The target is a DUF5329 family protein from Algiphilus sp.

Target sequence: MRRLRWGLLALILIVPPSAAAPVEEIRALIEDVAASDCRFYRNGEWHTAEAAAAHLRRKLRIARWMGRSGTAEDFIEQAGSRSSVSGERYRVQCTDEAPRDSADWLRELLRAVRATDDAGAAAR

Starting minibinder sequence: SERERRFREFKRRIQRELSRRLSSGRPFDFSRFEADARRRFEARFGAGQADRVLPPPSNAPEDLYQRQ

The two are predicted to dock like this:
Amino acid sequence: MRRLRWGLLALILIVPPSAAAPVEEIRALIEDVAASDCRFYRNGEWHTAEAAAAHLRRKLRIARWMGRSGTAEDFIEQAGSRSSVSGERYRVQCTDEAPRDSADWLRELLRAVRATDDAGAAAR
Amino acid sequence: SERERRFREFKRRIQRELSRRLSSGRPFDFSRFEADARRRFEARFGAGQADRVLPPPSNAPEDLYQRQ
Repeated sequence: MRRLRWGLLALILIVPPSAAAPVEEIRALIEDVAASDCRFYRNGEWHTAEAAAAHLRRKLRIARWMGRSGTAEDFIEQAGSRSSVSGERYRVQCTDEAPRDSADWLRELLRAVRATDDAGAAAR
Repeated sequence: SERERRFREFKRRIQRELSRRLSSGRPFDFSRFEADARRRFEARFGAGQADRVLPPPSNAPEDLYQRQ
């Protein structure tokens, strides 16, 4: 015997998915850059993953001093995409594959960061 | 509050100084810039007050900043 119950219009405390603050997402992104097996092209030179991460940390610190706040996507576009000196786009090469656009690669990394956060929030 | 207004005014002054250095295109030591700004803040407003207002200090070695 199935009873049709009035669903309570219970006040559902909607807890949004645990989203890391934009700064924490950017820090996680930079740590993944540092831990990568990639090299990073900037202004005519290839740099190690650690040098690329240090470069991005410096840009994040400057942005914070300037009172800039924004999403991790904003940071990738503004700081991780191209040289302000040459206008040349940054590139990344992981393994023996052809170099890629760094901003596109960083956006893939950001999606992975967010997928991990979503899994952690669901488990909690 | 009047204290918060004075903090914001000081921070805007620092931001203008940083903007001028960035626009000049000349290399400068950003870690030293940060440390100097913190010292100046503490001299004006008291020890320990900077953590409420300024970004935390970097543990990175001193390094020249150039636009890249």

Every structure and binding outcome described here was computed, not measured.

The first variant combined p.Phe7Tyr, p.Ser19Ala and p.Phe30Leu. In the binder, Phe7 had no steady target contact, Ser19 grazed the target's Met66, and Phe30, in helix 2, rested against its Arg61, Ile62 and Trp65. With these edits installed, the design was predicted to be a superior binder. Positions 7 and 19 behaved as before, while Leu30 gave up Trp65 and picked up the target's Arg58. Leucine may fit that surface better, though the credit could not be assigned to one edit. All three were carried forward.

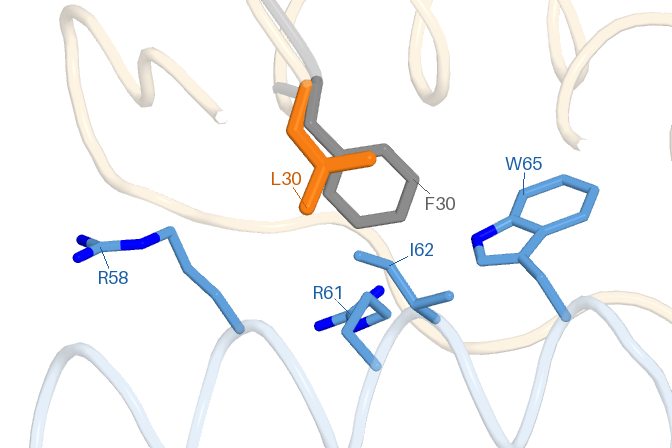
The p.Phe30Leu edit beside target Arg58, Arg61, Ile62 and Trp65, with the old side chain gray, the new one orange and target residues blue. In every panel, a dashed line is a polar contact in that particular model; a bond that most other predictions lack is treated as absent in the text.

Next came p.Leu22Phe, p.Glu34Asp and p.Pro56Gly. The binder's Leu22 touched target Ile62, its Pro56 touched target Arg64, and its Glu34 formed a salt bridge with target Arg61 while hydrogen bonding to and lying against Trp65. Introduced into the best design so far, the trio produced a large loss in predicted binding. No reliable pose emerged. Aspartate keeps the charge but is one carbon shorter, so it may not have reached both partners.

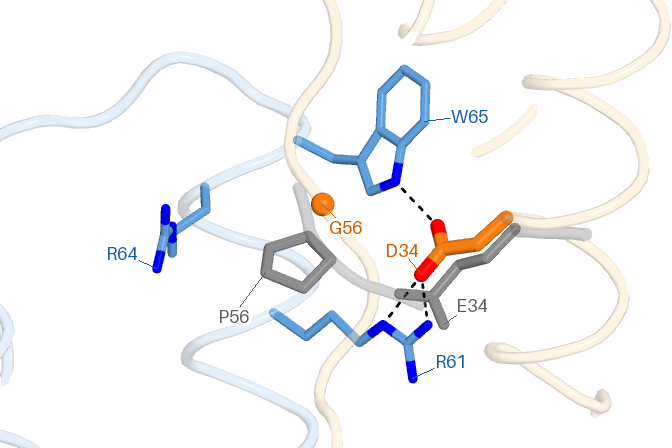
The p.Glu34Asp and p.Pro56Gly edits with target Arg61, Arg64 and Trp65.

Another variant carried p.Gln15Met, p.Ala19Ile and p.Pro56Glu. In binder helix 1, Gln15 hydrogen bonded to the target's Trp65 backbone and leaned on its Met66, which Ala19 only brushed. The loop residue Pro56 met target Arg64. Put simply, the edits were expected to make the binder stick far less tightly. Its placement became uncertain. Methionine cannot reproduce glutamine's hydrogen bond, one possible cause among several.

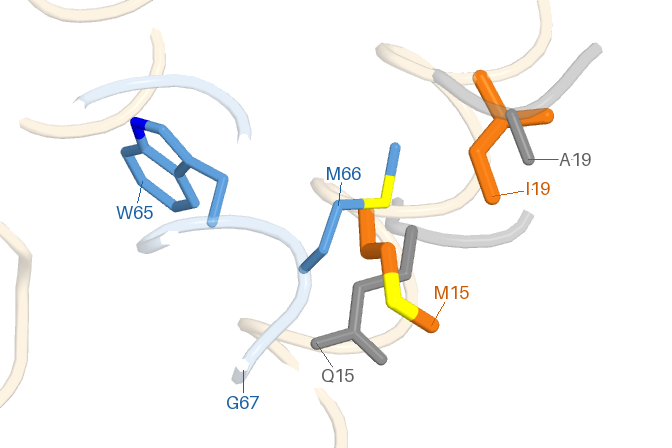
The p.Gln15Met and p.Ala19Ile edits with target Trp65, Met66 and Gly67.

On its own, p.Gln15Leu replaced that same hydrogen-bonding glutamine. With it installed, the design was modelled as a far inferior binder. Leu15 lay against target Trp65 without the hydrogen bond, while binder Ala37 lost Trp65 and binder Pro55 lost target Arg64. New backbone hydrogen bonds from binder Arg67 to target Arg42 and His55 did not compensate. The glutamine's amide probably helped position the binder.

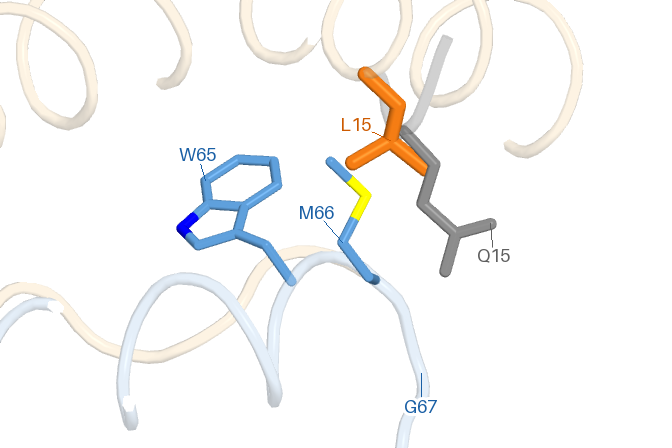
The p.Gln15Leu edit with target Trp65, Met66 and Gly67.

The edits p.Leu30Phe, p.Asp51Ser and p.Tyr65Pro arrived together. Binder Leu30 contacted target Arg58, Arg61 and Ile62, whereas binder Asp51 and Tyr65 had no steady partners. They produced a computed loss in binding. Phe30 kept all three contacts and added target Trp65, but binder Leu18 lost its hold on that tryptophan. The larger ring may have disturbed the packing there, although the other edits could have contributed.

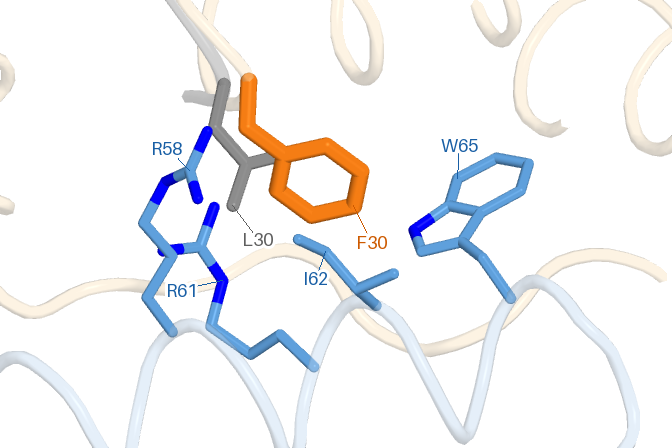
The p.Leu30Phe edit with target Arg58, Arg61, Ile62 and Trp65.

In binder helix 2, p.Ala37Tyr enlarged a residue that sat against target Trp65. This was predicted to make the binder stick much less tightly. The complex had no dependable pose, suggesting that a space suited to a methyl group could not hold an aromatic ring.

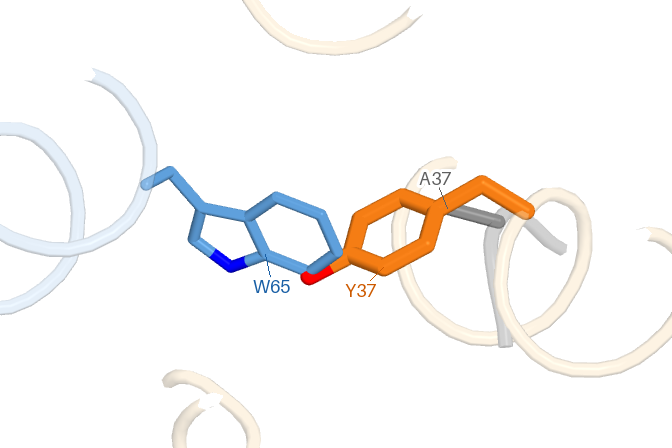
The p.Ala37Tyr edit, laid onto the earlier design's pose, with target Trp65.

In binder helix 1, p.Leu18Val shortened a side chain that touched both Trp65 and Met66 of the target. With valine installed, the design was expected to be a much poorer binder. Val18 reached only Met66, and binder Gln15 lost its hydrogen bond, although binder Phe33 gained contact with Trp65. Valine was probably too short to span both target residues.

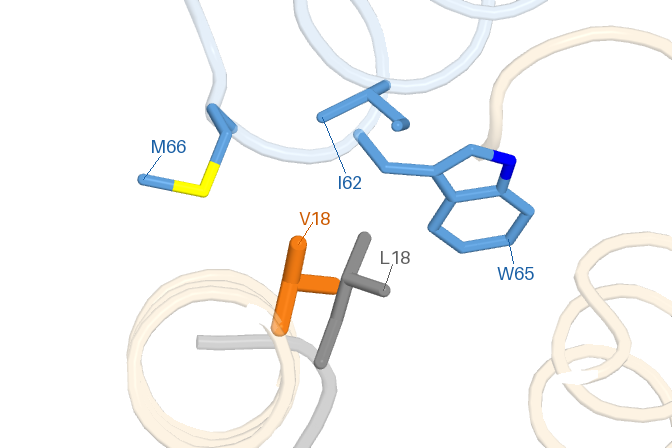
The p.Leu18Val edit with target Ile62, Trp65 and Met66.

The following variant joined p.Glu34Lys, p.Pro57Glu and p.Ser58Phe. Binder Glu34 engaged target Arg61 and Trp65, while in the binder's loop Pro57 had no steady contact and Ser58 skimmed Arg61. Introduced together, they produced a steep drop in predicted binding. No trustworthy pose was found. Lysine would put a positive charge beside the target's arginine, a plausible but unisolated cause.

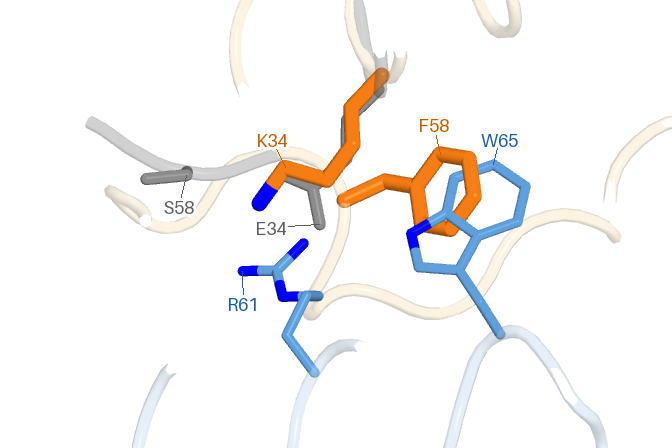
The p.Glu34Lys and p.Ser58Phe edits, laid onto the earlier design's pose, with target Arg61 and Trp65.

Aromatic rings entered with p.Ile14Trp, p.Leu18Tyr and p.Pro56Trp. The binder's Ile14 and Leu18 both touched target Trp65, Leu18 also met Met66, and Pro56 lay against target Arg64. In the models, these edits made the binder stick far less tightly. Its position was unresolved, perhaps because the rings crowded the space around Trp65.

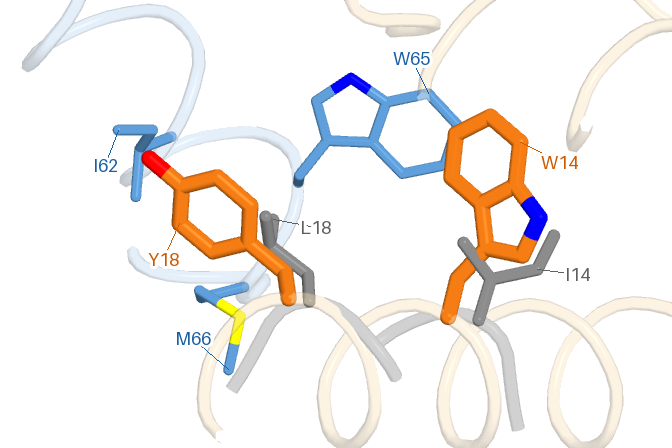
The p.Leu18Tyr and p.Ile14Trp edits, laid onto the earlier design's pose, with target Ile62, Trp65 and Met66.

The single edit p.Pro55Glu changed a binder loop residue nestled against target Arg64 and Trp65. With it installed, the design was predicted to be an inferior binder. Glu55 found no steady partner, despite the nearby arginines, and the pose shifted. Proline's rigid, nonpolar ring apparently offered more here than a negative charge did.

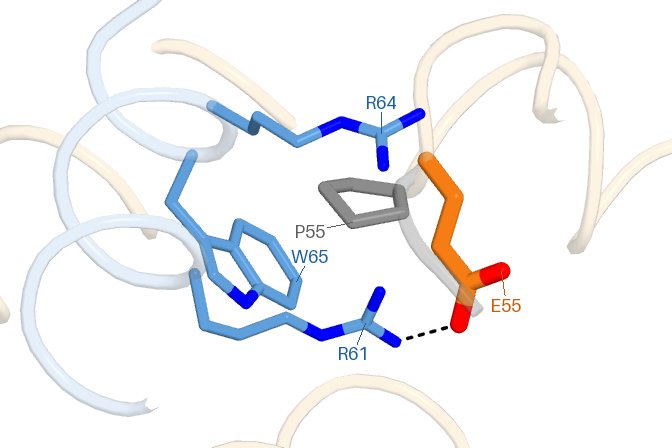
The p.Pro55Glu edit with target Arg61, Arg64 and Trp65.

Then came p.Ile14Leu, p.Glu34Gln and p.Tyr65Leu. Binder Ile14 touched target Trp65, Glu34 bridged target Arg61 and Trp65, and the binder's own Tyr65 had no steady contact. The set produced a large computed loss in binding, with no convincing pose. Glutamine keeps glutamate's length but cannot form a salt bridge. That may have mattered, though Glu34 was never changed alone.

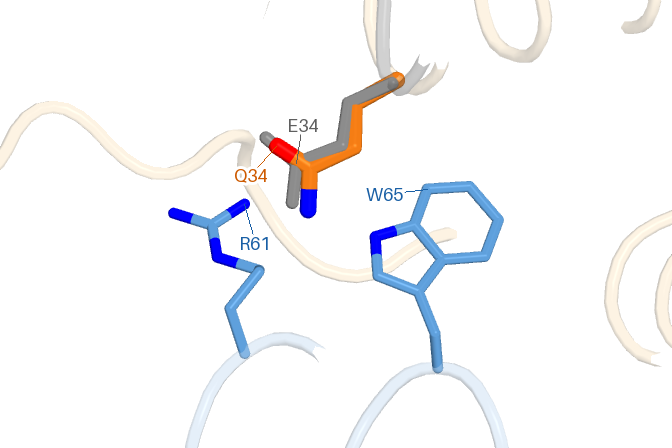
The p.Glu34Gln edit, laid onto the earlier design's pose, with target Arg61 and Trp65.

In the binder's loop, p.Leu54Ala trimmed another neighbor of target Trp65. Put simply, it was expected to make the binder stick much less tightly. Ala54 made no steady contact and the pose moved, with binder Gln15 gaining a hydrogen bond to the target's Met66 backbone. Leucine likely supplied one wall of the pocket around the tryptophan.

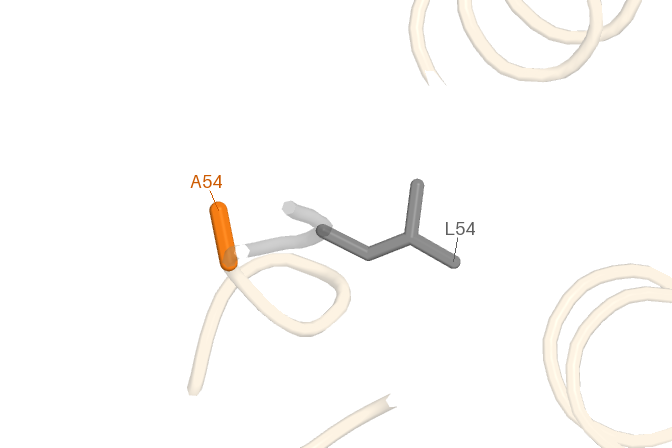
The p.Leu54Ala edit, with the old binder laid onto the new pose.

A further variant combined p.Ile14Met, p.Gln15Tyr and p.Leu30Ala. Binder Ile14 and Gln15 met target Trp65, Gln15 also touched Met66, and Leu30 covered target Arg58, Arg61 and Ile62. With these edits installed, the design was modelled as a far weaker binder. It had no reliable pose, so the effects of altering these interface residues could not be separated.

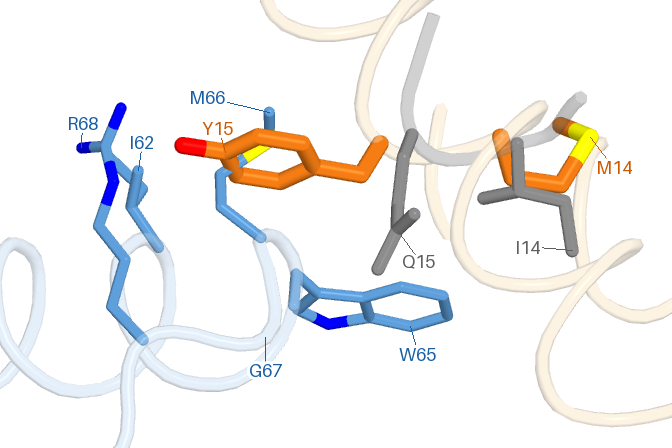
The p.Gln15Tyr and p.Ile14Met edits, laid onto the earlier design's pose, with target Ile62, Trp65, Met66, Gly67 and Arg68.

The next edits were p.Leu18Ile, p.Asp63Pro and p.Leu64Ala. Binder Leu18 touched target Trp65 and Met66, while the loop residues Asp63 and Leu64 had no steady contacts. Introduced into the best design so far, they produced essentially no net change in predicted binding, and were not kept. Ile18 preserved both contacts, and the loop positions stayed unengaged. Isoleucine apparently had the reach that valine lacked.

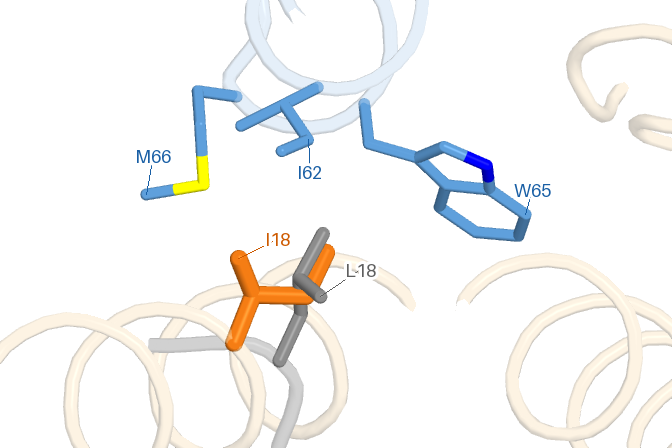
The p.Leu18Ile edit with target Ile62, Trp65 and Met66.

With p.Leu30Met, the binder residue lying on target Arg58, Arg61 and Ile62 became longer and more flexible. This was predicted to make the binder stick less tightly. Met30 traded Arg58 for target Trp65. Phenylalanine had also reached Trp65 in designs that fared worse than leucine's, hinting that a compact branched side chain fitted best.

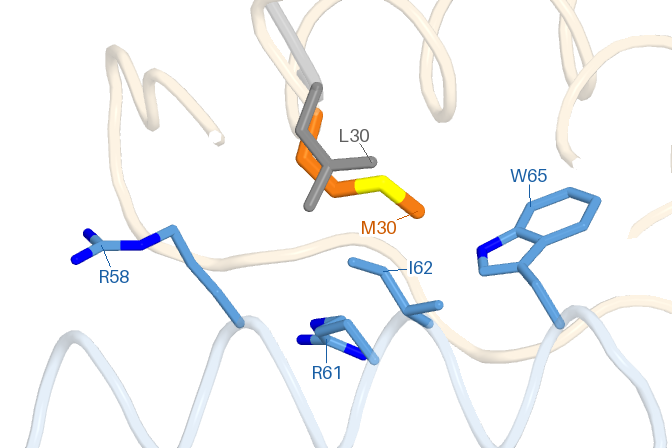
The p.Leu30Met edit with target Arg58, Arg61, Ile62 and Trp65.

The edit p.Gln15Gly removed the binder side chain that bonded to the target's Trp65 backbone and touched Met66. With glycine installed, the design was expected to be an inferior binder. Gly15 only grazed the target, and the pose shifted. Binder Arg12 picked up Met66, Leu18 swapped Met66 for target Arg61 and Ile62, and Leu30 lost target Arg58 and Ile62. As with leucine here, losing the hydrogen bond seemed to unsettle the wider interface.

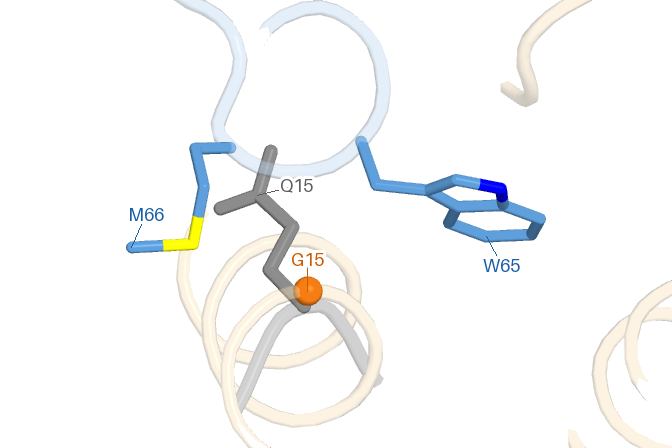
The p.Gln15Gly edit, with the old binder laid onto the new pose, beside target Trp65 and Met66.

In binder helix 1, p.Ser23Arg replaced a serine with no steady target contact. It produced a large gain in predicted binding and was carried forward. Arg23 had no steady contact either, but binder Leu64 gained a backbone hydrogen bond to target Arg58, and binder Gln68 settled against target Arg42. The contacts did not explain how, though arginine may have stabilized the helix or indirectly repositioned the binder's tail.

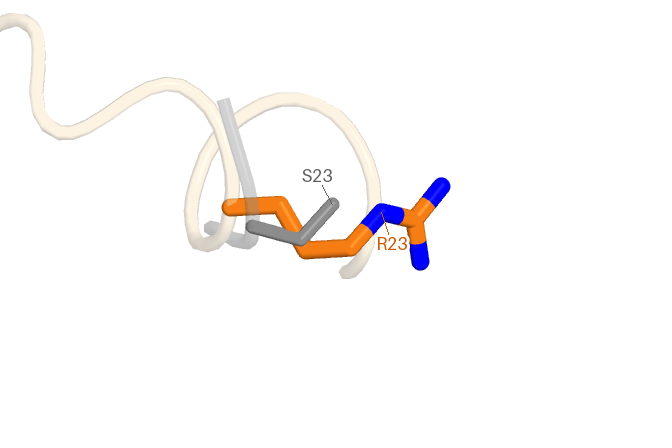
The p.Ser23Arg edit on the binder.

Another variant brought together p.Leu54Phe, p.Asp63Ser and p.Leu64Phe. Binder Leu54 touched target Trp65, Asp63 now formed salt bridges with target Arg58 and Arg61, and Leu64 made its backbone bond to Arg58. In the models, the edits made the binder stick less tightly. Phe54 still met Trp65, but positions 63 and 64 disengaged, binder Leu18 lost Trp65, and binder Tyr65 lost target Arg58 and Ile62. Gains elsewhere, including a backbone bond from binder Phe28 to Arg58, fell short. The missing salt bridges were a plausible contributor.

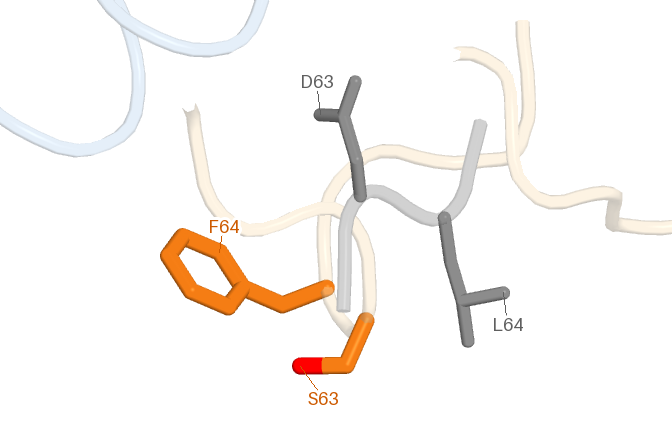
The p.Asp63Ser and p.Leu64Phe edits, with the old binder laid onto the new pose.

The best design overall carried p.Phe7Tyr, p.Ser19Ala, p.Ser23Arg and p.Phe30Leu. It was predicted to bind far better than the starting design, with a confidently modelled interface.

Final sequence: SERERRYREFKRRIQRELARRLRSGRPFDLSRFEADARRRFEARFGAGQADRVLPPPSNAPEDLYQRQ

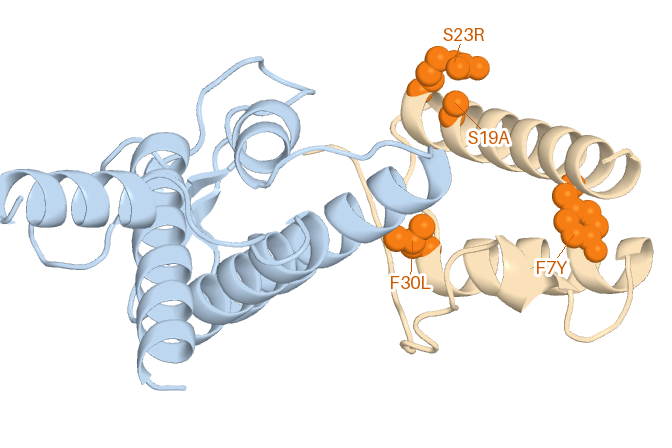
The final complex, with the target pale blue, the binder pale orange and side chains that differ from the start shown as orange spheres.

Against this target, the predictions favored a snug pocket around its Trp65, lined by binder Ile14, Leu18, Ala37, Arg38, Leu54 and Pro55. Position 18 suited leucine or isoleucine, 37 a small side chain, 54 a sizable nonpolar one and 55 proline. Binder Gln15 supplied a hydrogen bond to the target's backbone, and leucines at 22 and 30 covered target Ile62.

The target's arginines appeared to favor acidic partners, with binder Glu34 facing Arg61 and Asp63 facing Arg58 and Arg61, though neither was tested alone. The binder's tail extended the interface through Leu64, Tyr65 and Gln68, helped by the indirect effect of Arg23. The predictions argued against replacing Gln15, shrinking Leu18 or Leu54, charging position 55, or crowding the target's Trp65 with bulky rings.